# Substitutions in a nanobody modelled against a Streptomyces XRE-family regulator

The target was a Streptomyces transcriptional regulator with an XRE-family helix-turn-helix domain.

Target sequence: MKMRAARRTARLTQQQLADRIECEVKSISRWENGYRAPDLNDLIRIADALGVPLADLVRDPAAGAGDPPAAGR

Starting nanobody, numbered sequentially along the chain: QVQLVESGGGLVQVGGSLRLSCVVSGSIRFLGRVGWYRQAPGKRREMVADIFGGDETKYAGSVKGRFTISRDNAKKTSYLQMNNVKPEDTGVYYCRLQRALEYWGQGTQVTVSS

The two are predicted to dock like this:
């Protein structure tokens, strides 16, 4: 949630973000959709690429909770 | 480490133009969000212009149409083009690089004289 909003505010596509942090676009998608929680190093790389404070990403349930979206995975 | 150095400040006549530069050094591959701020004597530092990771820009109302912010990622440099300057543009101009942490330059003085 916060990651997607921050990415869109920065006017970056998922592919552009993936290119900046040198990861596969599917990693961005999984993080934004809550299928996988990014670790601290991932969060720093994301914050650097988006130009946002690390704190903007840390309290997002998808970014820090470790829980996937609702059941049905 | 990341360091920011502003340059291009100086004395400029009312109605004139000046181009400020902010060069970013250190182990980074790109500039994300860059902002330019200014502080006049006795006033709080205020935002002048902001450029986001994409191409979106935002400006303070007092400079809209007169100033243009830009970014050259290859040179790790942001520019502030100041046109049609006014006395109220006098102040110290700072660049701000927002990454996971924020970084500020030392500032460059702009003085608008009549």
């Amino acid at each position: 949630m916060k990651m997607r909003a921050a990415r869109r505010t920065a006017r970056l596509t998922q592919q552009q973000l993936a290119d900046r942090i040198e990861c596969e676009v599917k990693s961005i998608s999984r993080w934004e959709n809550g299928y996988r929680a990014p670790d601290l190093n991932d969060l720093i790389r994301i914050a650097d690429a988006l130009g946002v404070p690390l704190a903007d990403l840390v309290r997002d349930p998808a970014a820090g909770a470790g829980d996937p979206p609702a059941a049905g995975r | 480490q990341v360091q920011l150095v502003e340059s291009g400040g100086g004395l400029v006549q009312v109605g004139g133009s000046l181009r400020l530069s902010c060069v970013v050094s250190g182990s980074i591959r790109f500039l994300g969000r860059v902002g330019w701020y200014r502080q006049a004597p006795g006033k709080r530092r205020e935002m002048v212009a902001d450029i986001f990771g994409g191409d979106e820009t935002k400006y303070a109302g007092s400079v809209k149409g007169r100033f243009t912010i830009s970014r050259d990622n290859a040179k790790k440099t942001s520019y502030l083009q100041m046109n049609n300057v006014k006395p109220e543009d006098t102040g110290v101009y700072y660049c701000r690089l927002q990454r996971a942490l924020e970084y500020w330059g030392q500032g460059t003085q702009v003085t608008v004289s009549s």

Nothing was measured in a laboratory: every structure and outcome was computed.

Trial 1. E56I replaced the binder's Glu56, in CDR2, which lay against target Arg11 and formed a salt bridge with it. In the model, the substitution appeared to improve binding, and the variant became the running best. Ile56 touched both Ala10 and Arg11 of the target, suggesting that nonpolar contact with this helix end and loop outweighed the lost charge pair.

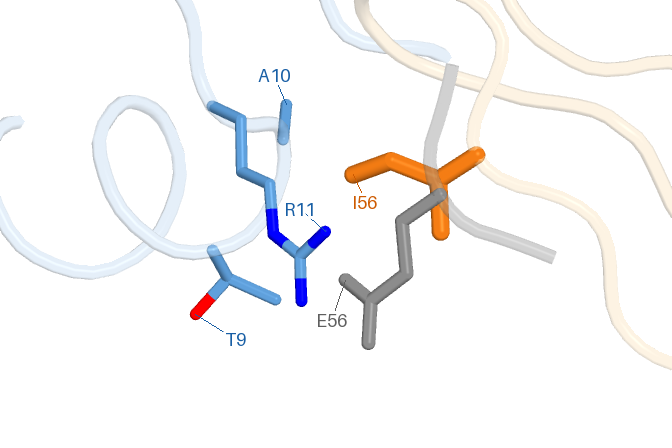
E56I beside target Thr9, Ala10 and Arg11, with the old side chain gray, the new one orange and target residues blue. The close-ups each come from a single predicted structure, whose polar contacts are dashed; a bond that most other predictions lack is treated as absent in the text.

Trial 2. K58N/A100L changed CDR2 Lys58, which had no consistent target contact, and CDR3 Ala100, whose backbone hydrogen-bonded to target Asp48. Predicted affinity improved, and both substitutions were kept. Leu100 retained that bond, and Asn58 made no lasting contact. Binder Gln98 left target residues 51–53, while binder Phe52 met target Gly51 and Val52, and binder Arg33 bonded to the Gly51 backbone. This rearrangement may explain the gain, which could not be assigned to either substitution.

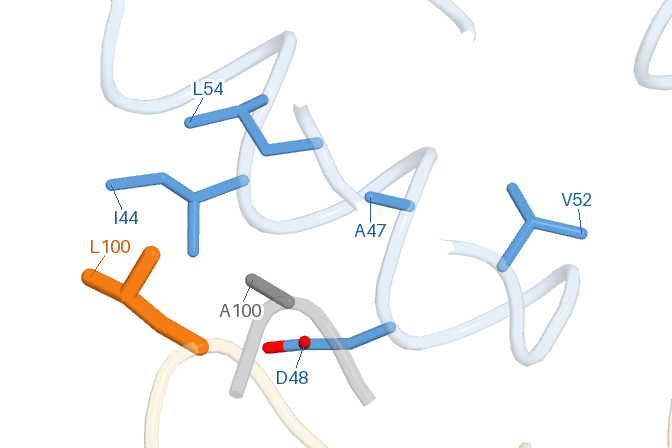
A100L near target Ile44, Asp48 and Leu54.

Trial 3. I28V/R99K altered CDR1 Ile28, which had no regular contact, and CDR3 Arg99, which was salt-bridged to target Asp48. Modelled recognition of the target was better, and the pair was carried forward. Lys99 preserved the salt bridge, Val28 added no contact, and binder Arg29 came near the like-charged target Arg45. These contacts did not explain the improvement.

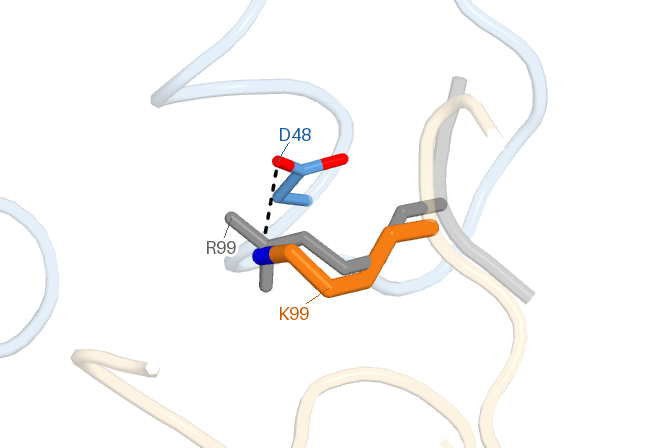
R99K beside target Asp48.

Trial 4. G53F added a ring at CDR2 Gly53, whose backbone hydrogen-bonded to target Arg20 and to the backbone of target Leu50. The model indicated far weaker binding, and the running best stood. No reliable complex emerged, probably because such a close backbone approach left no room for a bulky side chain.

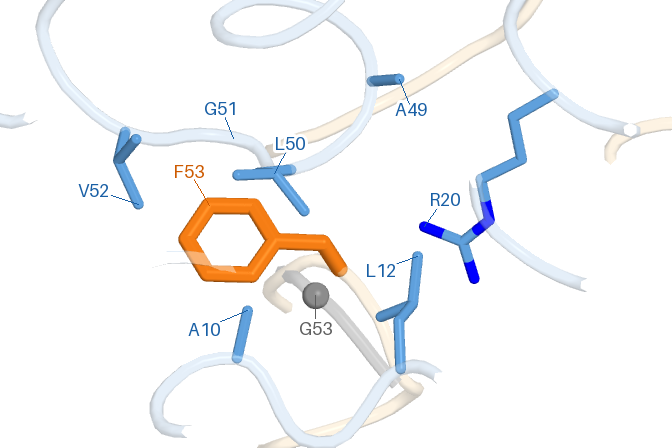
G53F overlaid on the earlier pose, near target Ala10, Arg20 and Leu50.

Trial 5. G32D/L100R introduced charges at CDR1 Gly32, which grazed target residues 48–51, and at Leu100, now only lightly touching target Asp48. Predicted affinity fell sharply, and neither was kept. The binder could not be placed with confidence. Asp32 may have crowded the surface or repelled Asp48, although Arg100 could also have been responsible.

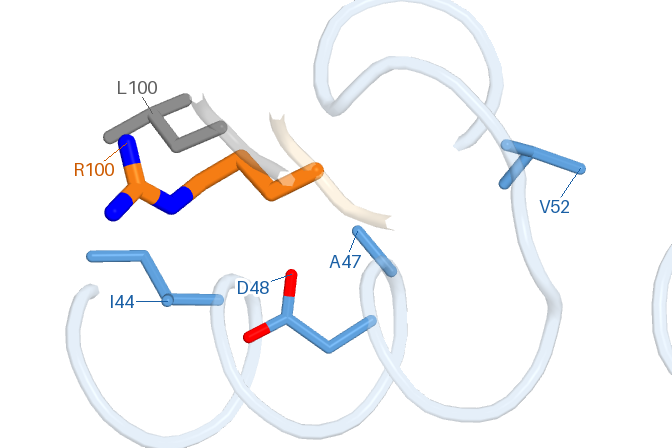
L100R near target Ile44, Asp48 and Val52.

Trial 6. G53N/L100G changed Gly53, bonded to target Arg20 and Leu50, and removed the side chain of Leu100 near target Asp48. Computed recognition was much poorer, and the pair was discarded. The binding orientation was uncertain. Crowding at position 53 would agree with trial 4, but a more flexible CDR3 may have contributed.

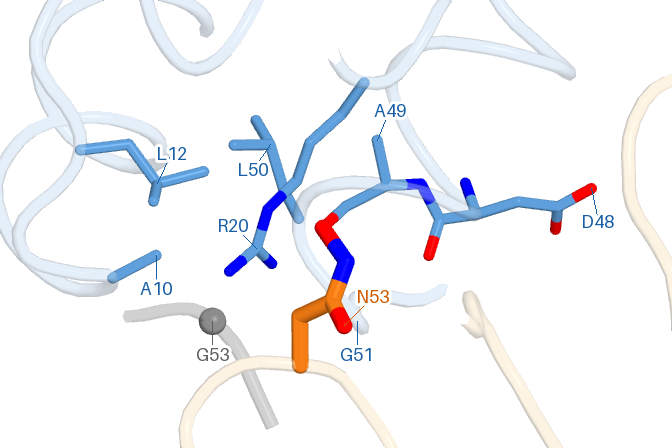
G53N among target Ala10, Arg20 and Leu50.

Trial 7. R33A/I56M replaced CDR1 Arg33, which touched target Gly51 and bonded to its backbone, and Ile56, which rested on target Ala10 and Arg11. In the model, binding appeared far worse, leaving the running best unchanged. No dependable pose was found. Alanine could not supply the side-chain hydrogen bond, and flexible methionine may have fitted less snugly than isoleucine; the effects were not separated.

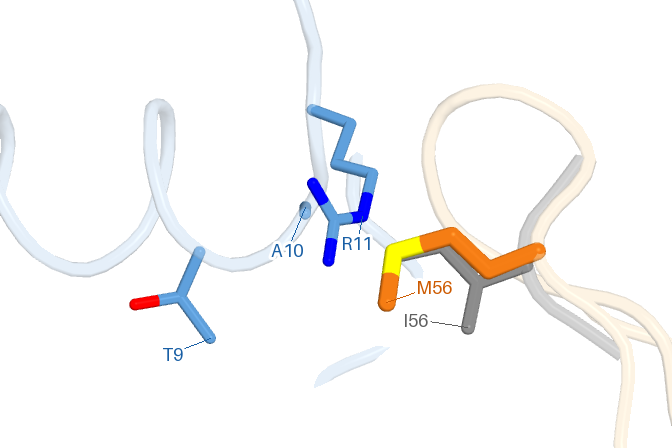
I56M overlaid on the earlier pose, beside target Thr9, Ala10 and Arg11.

Trial 8. I56F altered only the binder's Ile56, again at target Ala10 and Arg11. Expected affinity was greatly reduced, and isoleucine was retained. The model settled on no clear complex. Hydrophobicity alone was apparently insufficient here, with a compact branched chain suiting the site better than a large flat ring.

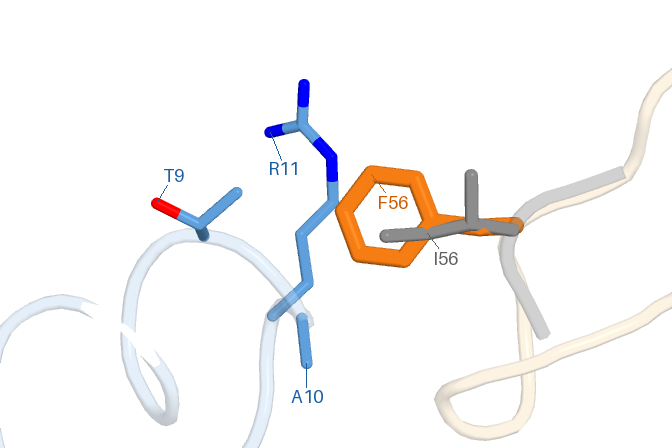
I56F overlaid on the earlier pose, beside target Ala10 and Arg11.

Trial 9. F30Y/G32P changed two CDR1 residues: Phe30, lying against target Arg20, and Gly32, skimming target residues 48–51. The variant's predicted recognition was far poorer, and it was dropped. Tyr30 touched target Arg20 and Ala49, and Pro32 met Asp48. Other contacts also formed, although binder Lys99 lost its close packing with Asp48. Proline may have strained the loop, but the contacts offered no clear explanation.

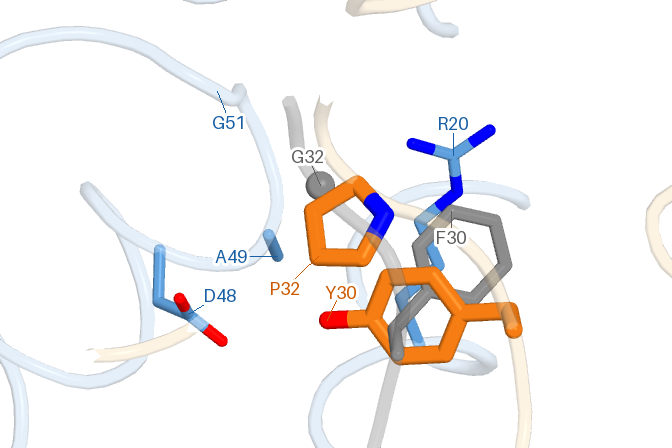
F30Y/G32P near target Arg20, Asp48, Ala49 and Gly51.

Trial 10. G54K/L100A replaced CDR2 Gly54, whose backbone bonded to that of target Ala10, and reverted Leu100 near target Asp48. Binding appeared much weaker in the model, and neither substitution was adopted. Lys54 kept the bond and touched the like-charged target Arg11, while Ala100 bonded to Asp48. Binder Gln98 returned to target residues 51–53, and three binder–target links disappeared: Arg33–Gly51, Phe52–Val52 and Gly53–Leu50. This largely reversed the shift in trial 2, suggesting that Leu100 helped set the binder's seating, though Lys54 may also have been costly.

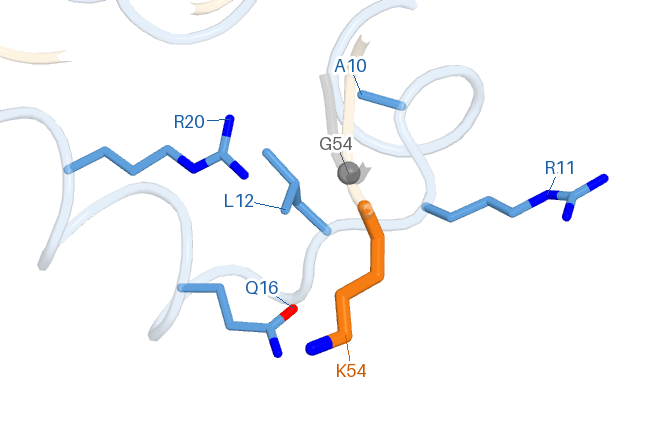
G54K near target Ala10, Arg11 and Leu12.

Trial 11. R29S/F30Q replaced CDR1 Arg29, salt-bridged to target Glu22 but close to Arg45, and Phe30, resting on target Arg20. Computed affinity dropped steeply, and the running best was retained. Ser29 made no persistent contact, Gln30 touched target Ala49 instead of Arg20, and binder Phe52 lost target Val52. The polar replacements probably covered too little of this patch.

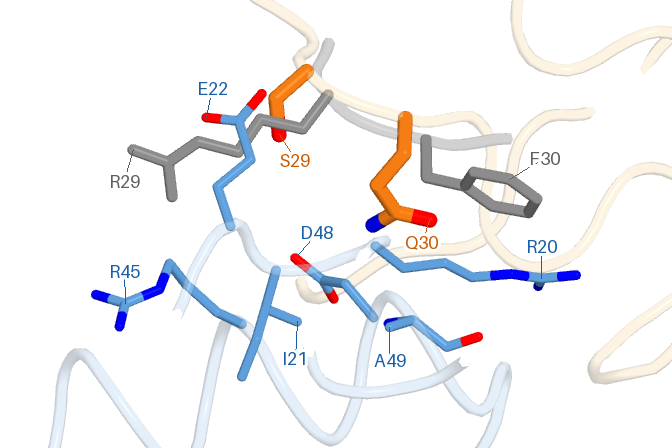
R29S/F30Q near target Arg20, Glu22, Arg45 and Ala49.

Trial 12. V34I/D55S changed CDR1 Val34 and CDR2 Asp55, neither in regular contact with the target. Modelled recognition was far poorer, and both were rejected. No trustworthy pose resulted. Direct contacts could not account for this; either residue may have supported the shape of the binding loops.

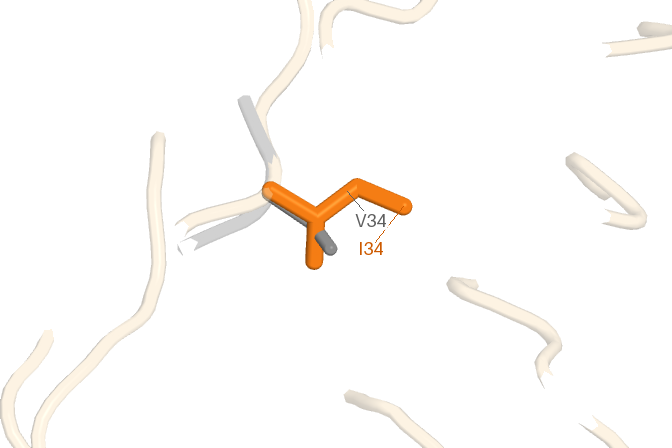
V34I overlaid on the earlier pose, with no target residue close enough to draw.

Trial 13. R29V/R33T removed two CDR1 arginines: Arg29, paired with target Glu22, and Arg33, bonded to target Gly51. The model pointed to far worse binding, so both arginines stayed. The complex was poorly defined. As in trial 7, a short residue at position 33 probably could not reach Gly51, although the role of Val29 remained unresolved.

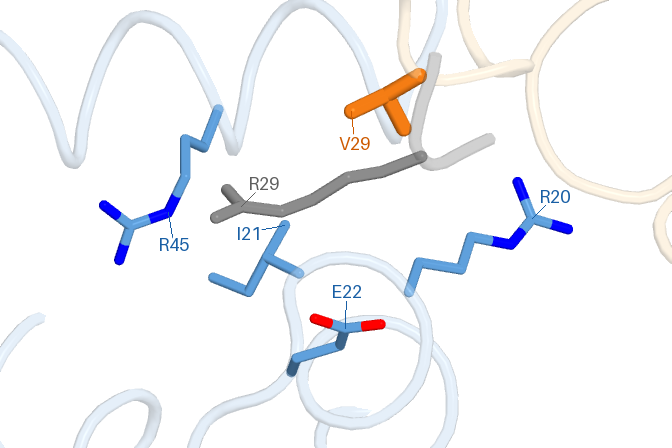
R29V overlaid on the earlier pose, near target Ile21, Glu22 and Arg45.

Trial 14. F52S removed the ring of CDR2 Phe52, which lay over target Gly51 and Val52. Predicted affinity was sharply reduced, and the substitution was discarded. The binder found no well-supported position, suggesting that this target loop needed broad nonpolar cover that serine could not provide.

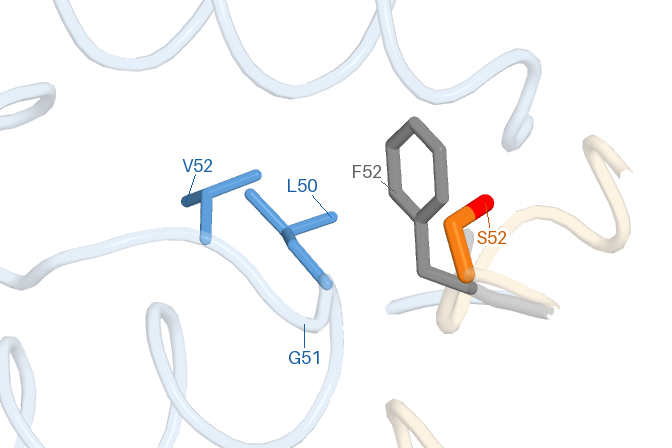
F52S overlaid on the earlier pose, near target Leu50, Gly51 and Val52.

Trial 15. R29L/F52W changed Arg29, near target Glu22 and Arg45, and Phe52, over target Gly51 and Val52. Recognition was predicted to be better, and this variant became the running best. Leu29 contacted target Ile21, exchanging a salt bridge and a possible repulsion for nonpolar contact. Trp52 spanned target Thr9, Ala10 and Val52. Both plausibly buried more surface, but neither was tested alone.

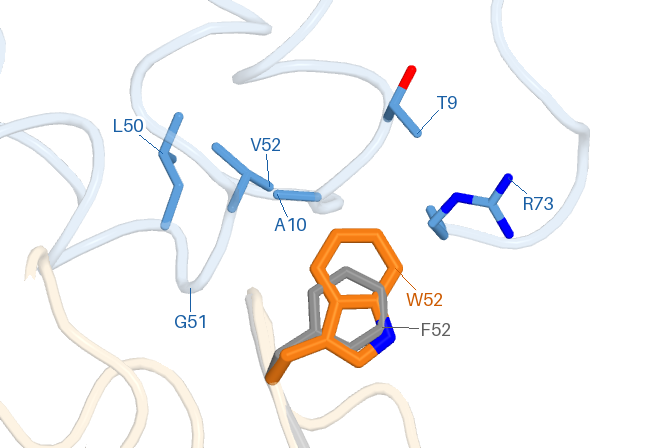
F52W near target Thr9, Ala10 and Val52.

Trial 16. G53R placed a long, charged side chain at Gly53, still bonded to target Arg20 and Leu50. In the model, binding appeared far weaker, and glycine was kept. No credible pose was obtained. Lack of space was again the likely cause, perhaps compounded by repulsion from Arg20.

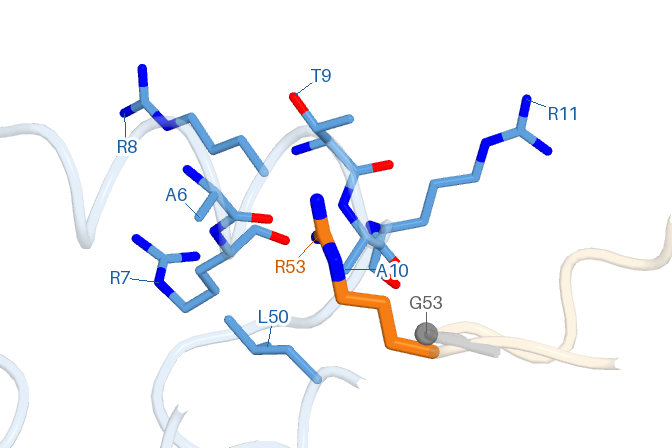
G53R overlaid on the earlier pose, near target Ala10, Arg11 and Leu50.

Trial 17. F30M/L100F replaced Phe30, against target Arg20, and Leu100, backbone-bonded to target Asp48. Computed affinity was much lower, and neither was carried forward. Met30 touched target Asp48 and Ala49 instead of Arg20, while Phe100 kept its bond and reached target Ile44 and Leu54. Binder Leu29 gained target Glu22, but Arg33 lost its bond to target Gly51. The added contacts apparently did not compensate for those lost.

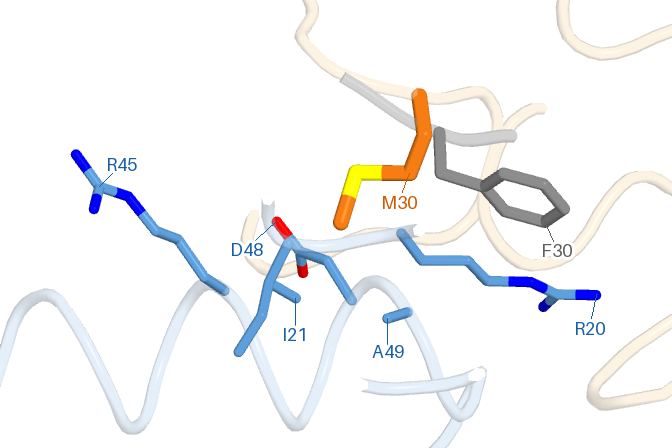
F30M near target Arg20, Asp48 and Ala49.

Trial 18. L29R/G54N restored arginine in place of Leu29, which touched target Ile21, and enlarged Gly54, bonded to target Ala10. Predicted recognition was far poorer, and the running best held. The binder's placement was unreliable. Because earlier running bests had accommodated Arg29, Asn54 was the likelier cause, perhaps through crowding or altered loop geometry.

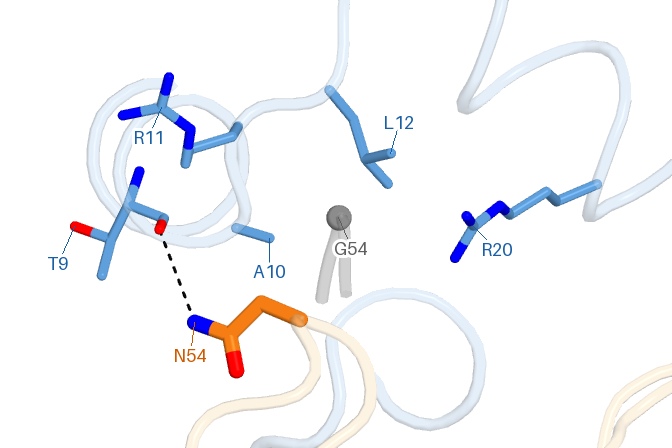
G54N near target Ala10, Arg11 and Arg20.

Trial 19. G53K put lysine at Gly53, with its backbone bonds to target Arg20 and Leu50. Modelled binding was far worse, and the substitution was not kept. No convincing complex formed. Aromatic, polar and basic replacements had all fared alike, implicating size more than any particular chemistry.

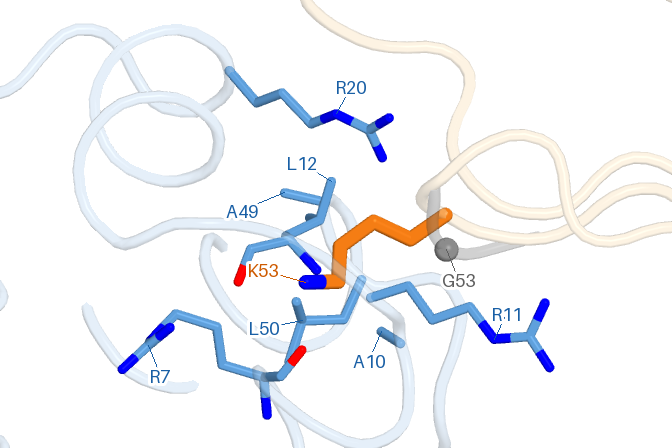
G53K overlaid on the earlier pose, near target Ala10, Arg20 and Leu50.

The best design was that of trial 15, carrying I28V/R29L/F52W/E56I/K58N/R99K/A100L. It was predicted to bind far better than the starting nanobody, and its interface was modelled with confidence.

Final sequence: QVQLVESGGGLVQVGGSLRLSCVVSGSVLFLGRVGWYRQAPGKRREMVADIWGGDITNYAGSVKGRFTISRDNAKKTSYLQMNNVKPEDTGVYYCRLQKLLEYWGQGTQVTVSS

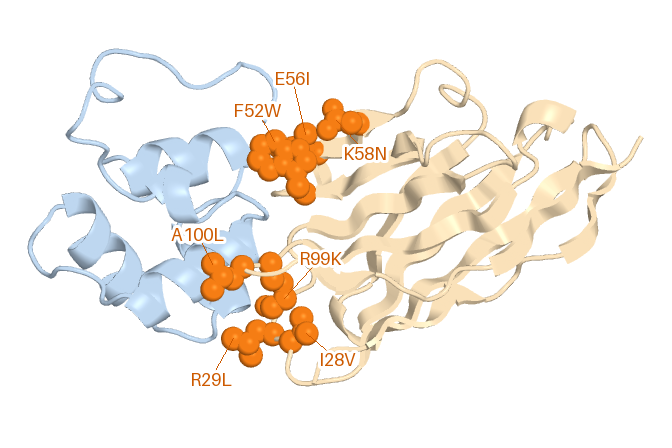
The final complex, with the target pale blue, the binder pale orange and side chains differing from the start shown as orange spheres.

Against this target, the predictions favored a close-fitting CDR2. Binder Gly53 and Gly54 supplied backbone bonds to target Arg20, Leu50 and Ala10. They were flanked by a large aromatic at position 52, covering target Val52 and, as tryptophan, Thr9 and Ala10, and by isoleucine at 56, against target Ala10 and Arg11.

In CDR1, the favored design set Leu29 against target Ile21, Phe30 against Arg20, and the long Arg33 side chain on the Gly51 backbone. In CDR3, it met target Asp48 with a positive charge at 99 and a backbone bond from Leu100. These preferences were less certain, since all came from paired substitutions.

The predictions most clearly disfavored enlarging Gly53, serine at 52 and phenylalanine at 56. Paired changes also argued against replacing Gly32 or Gly54, shortening Arg33, exchanging Phe30 or Leu100, or assuming that noncontacting residues such as Val34 and Asp55 could be changed freely.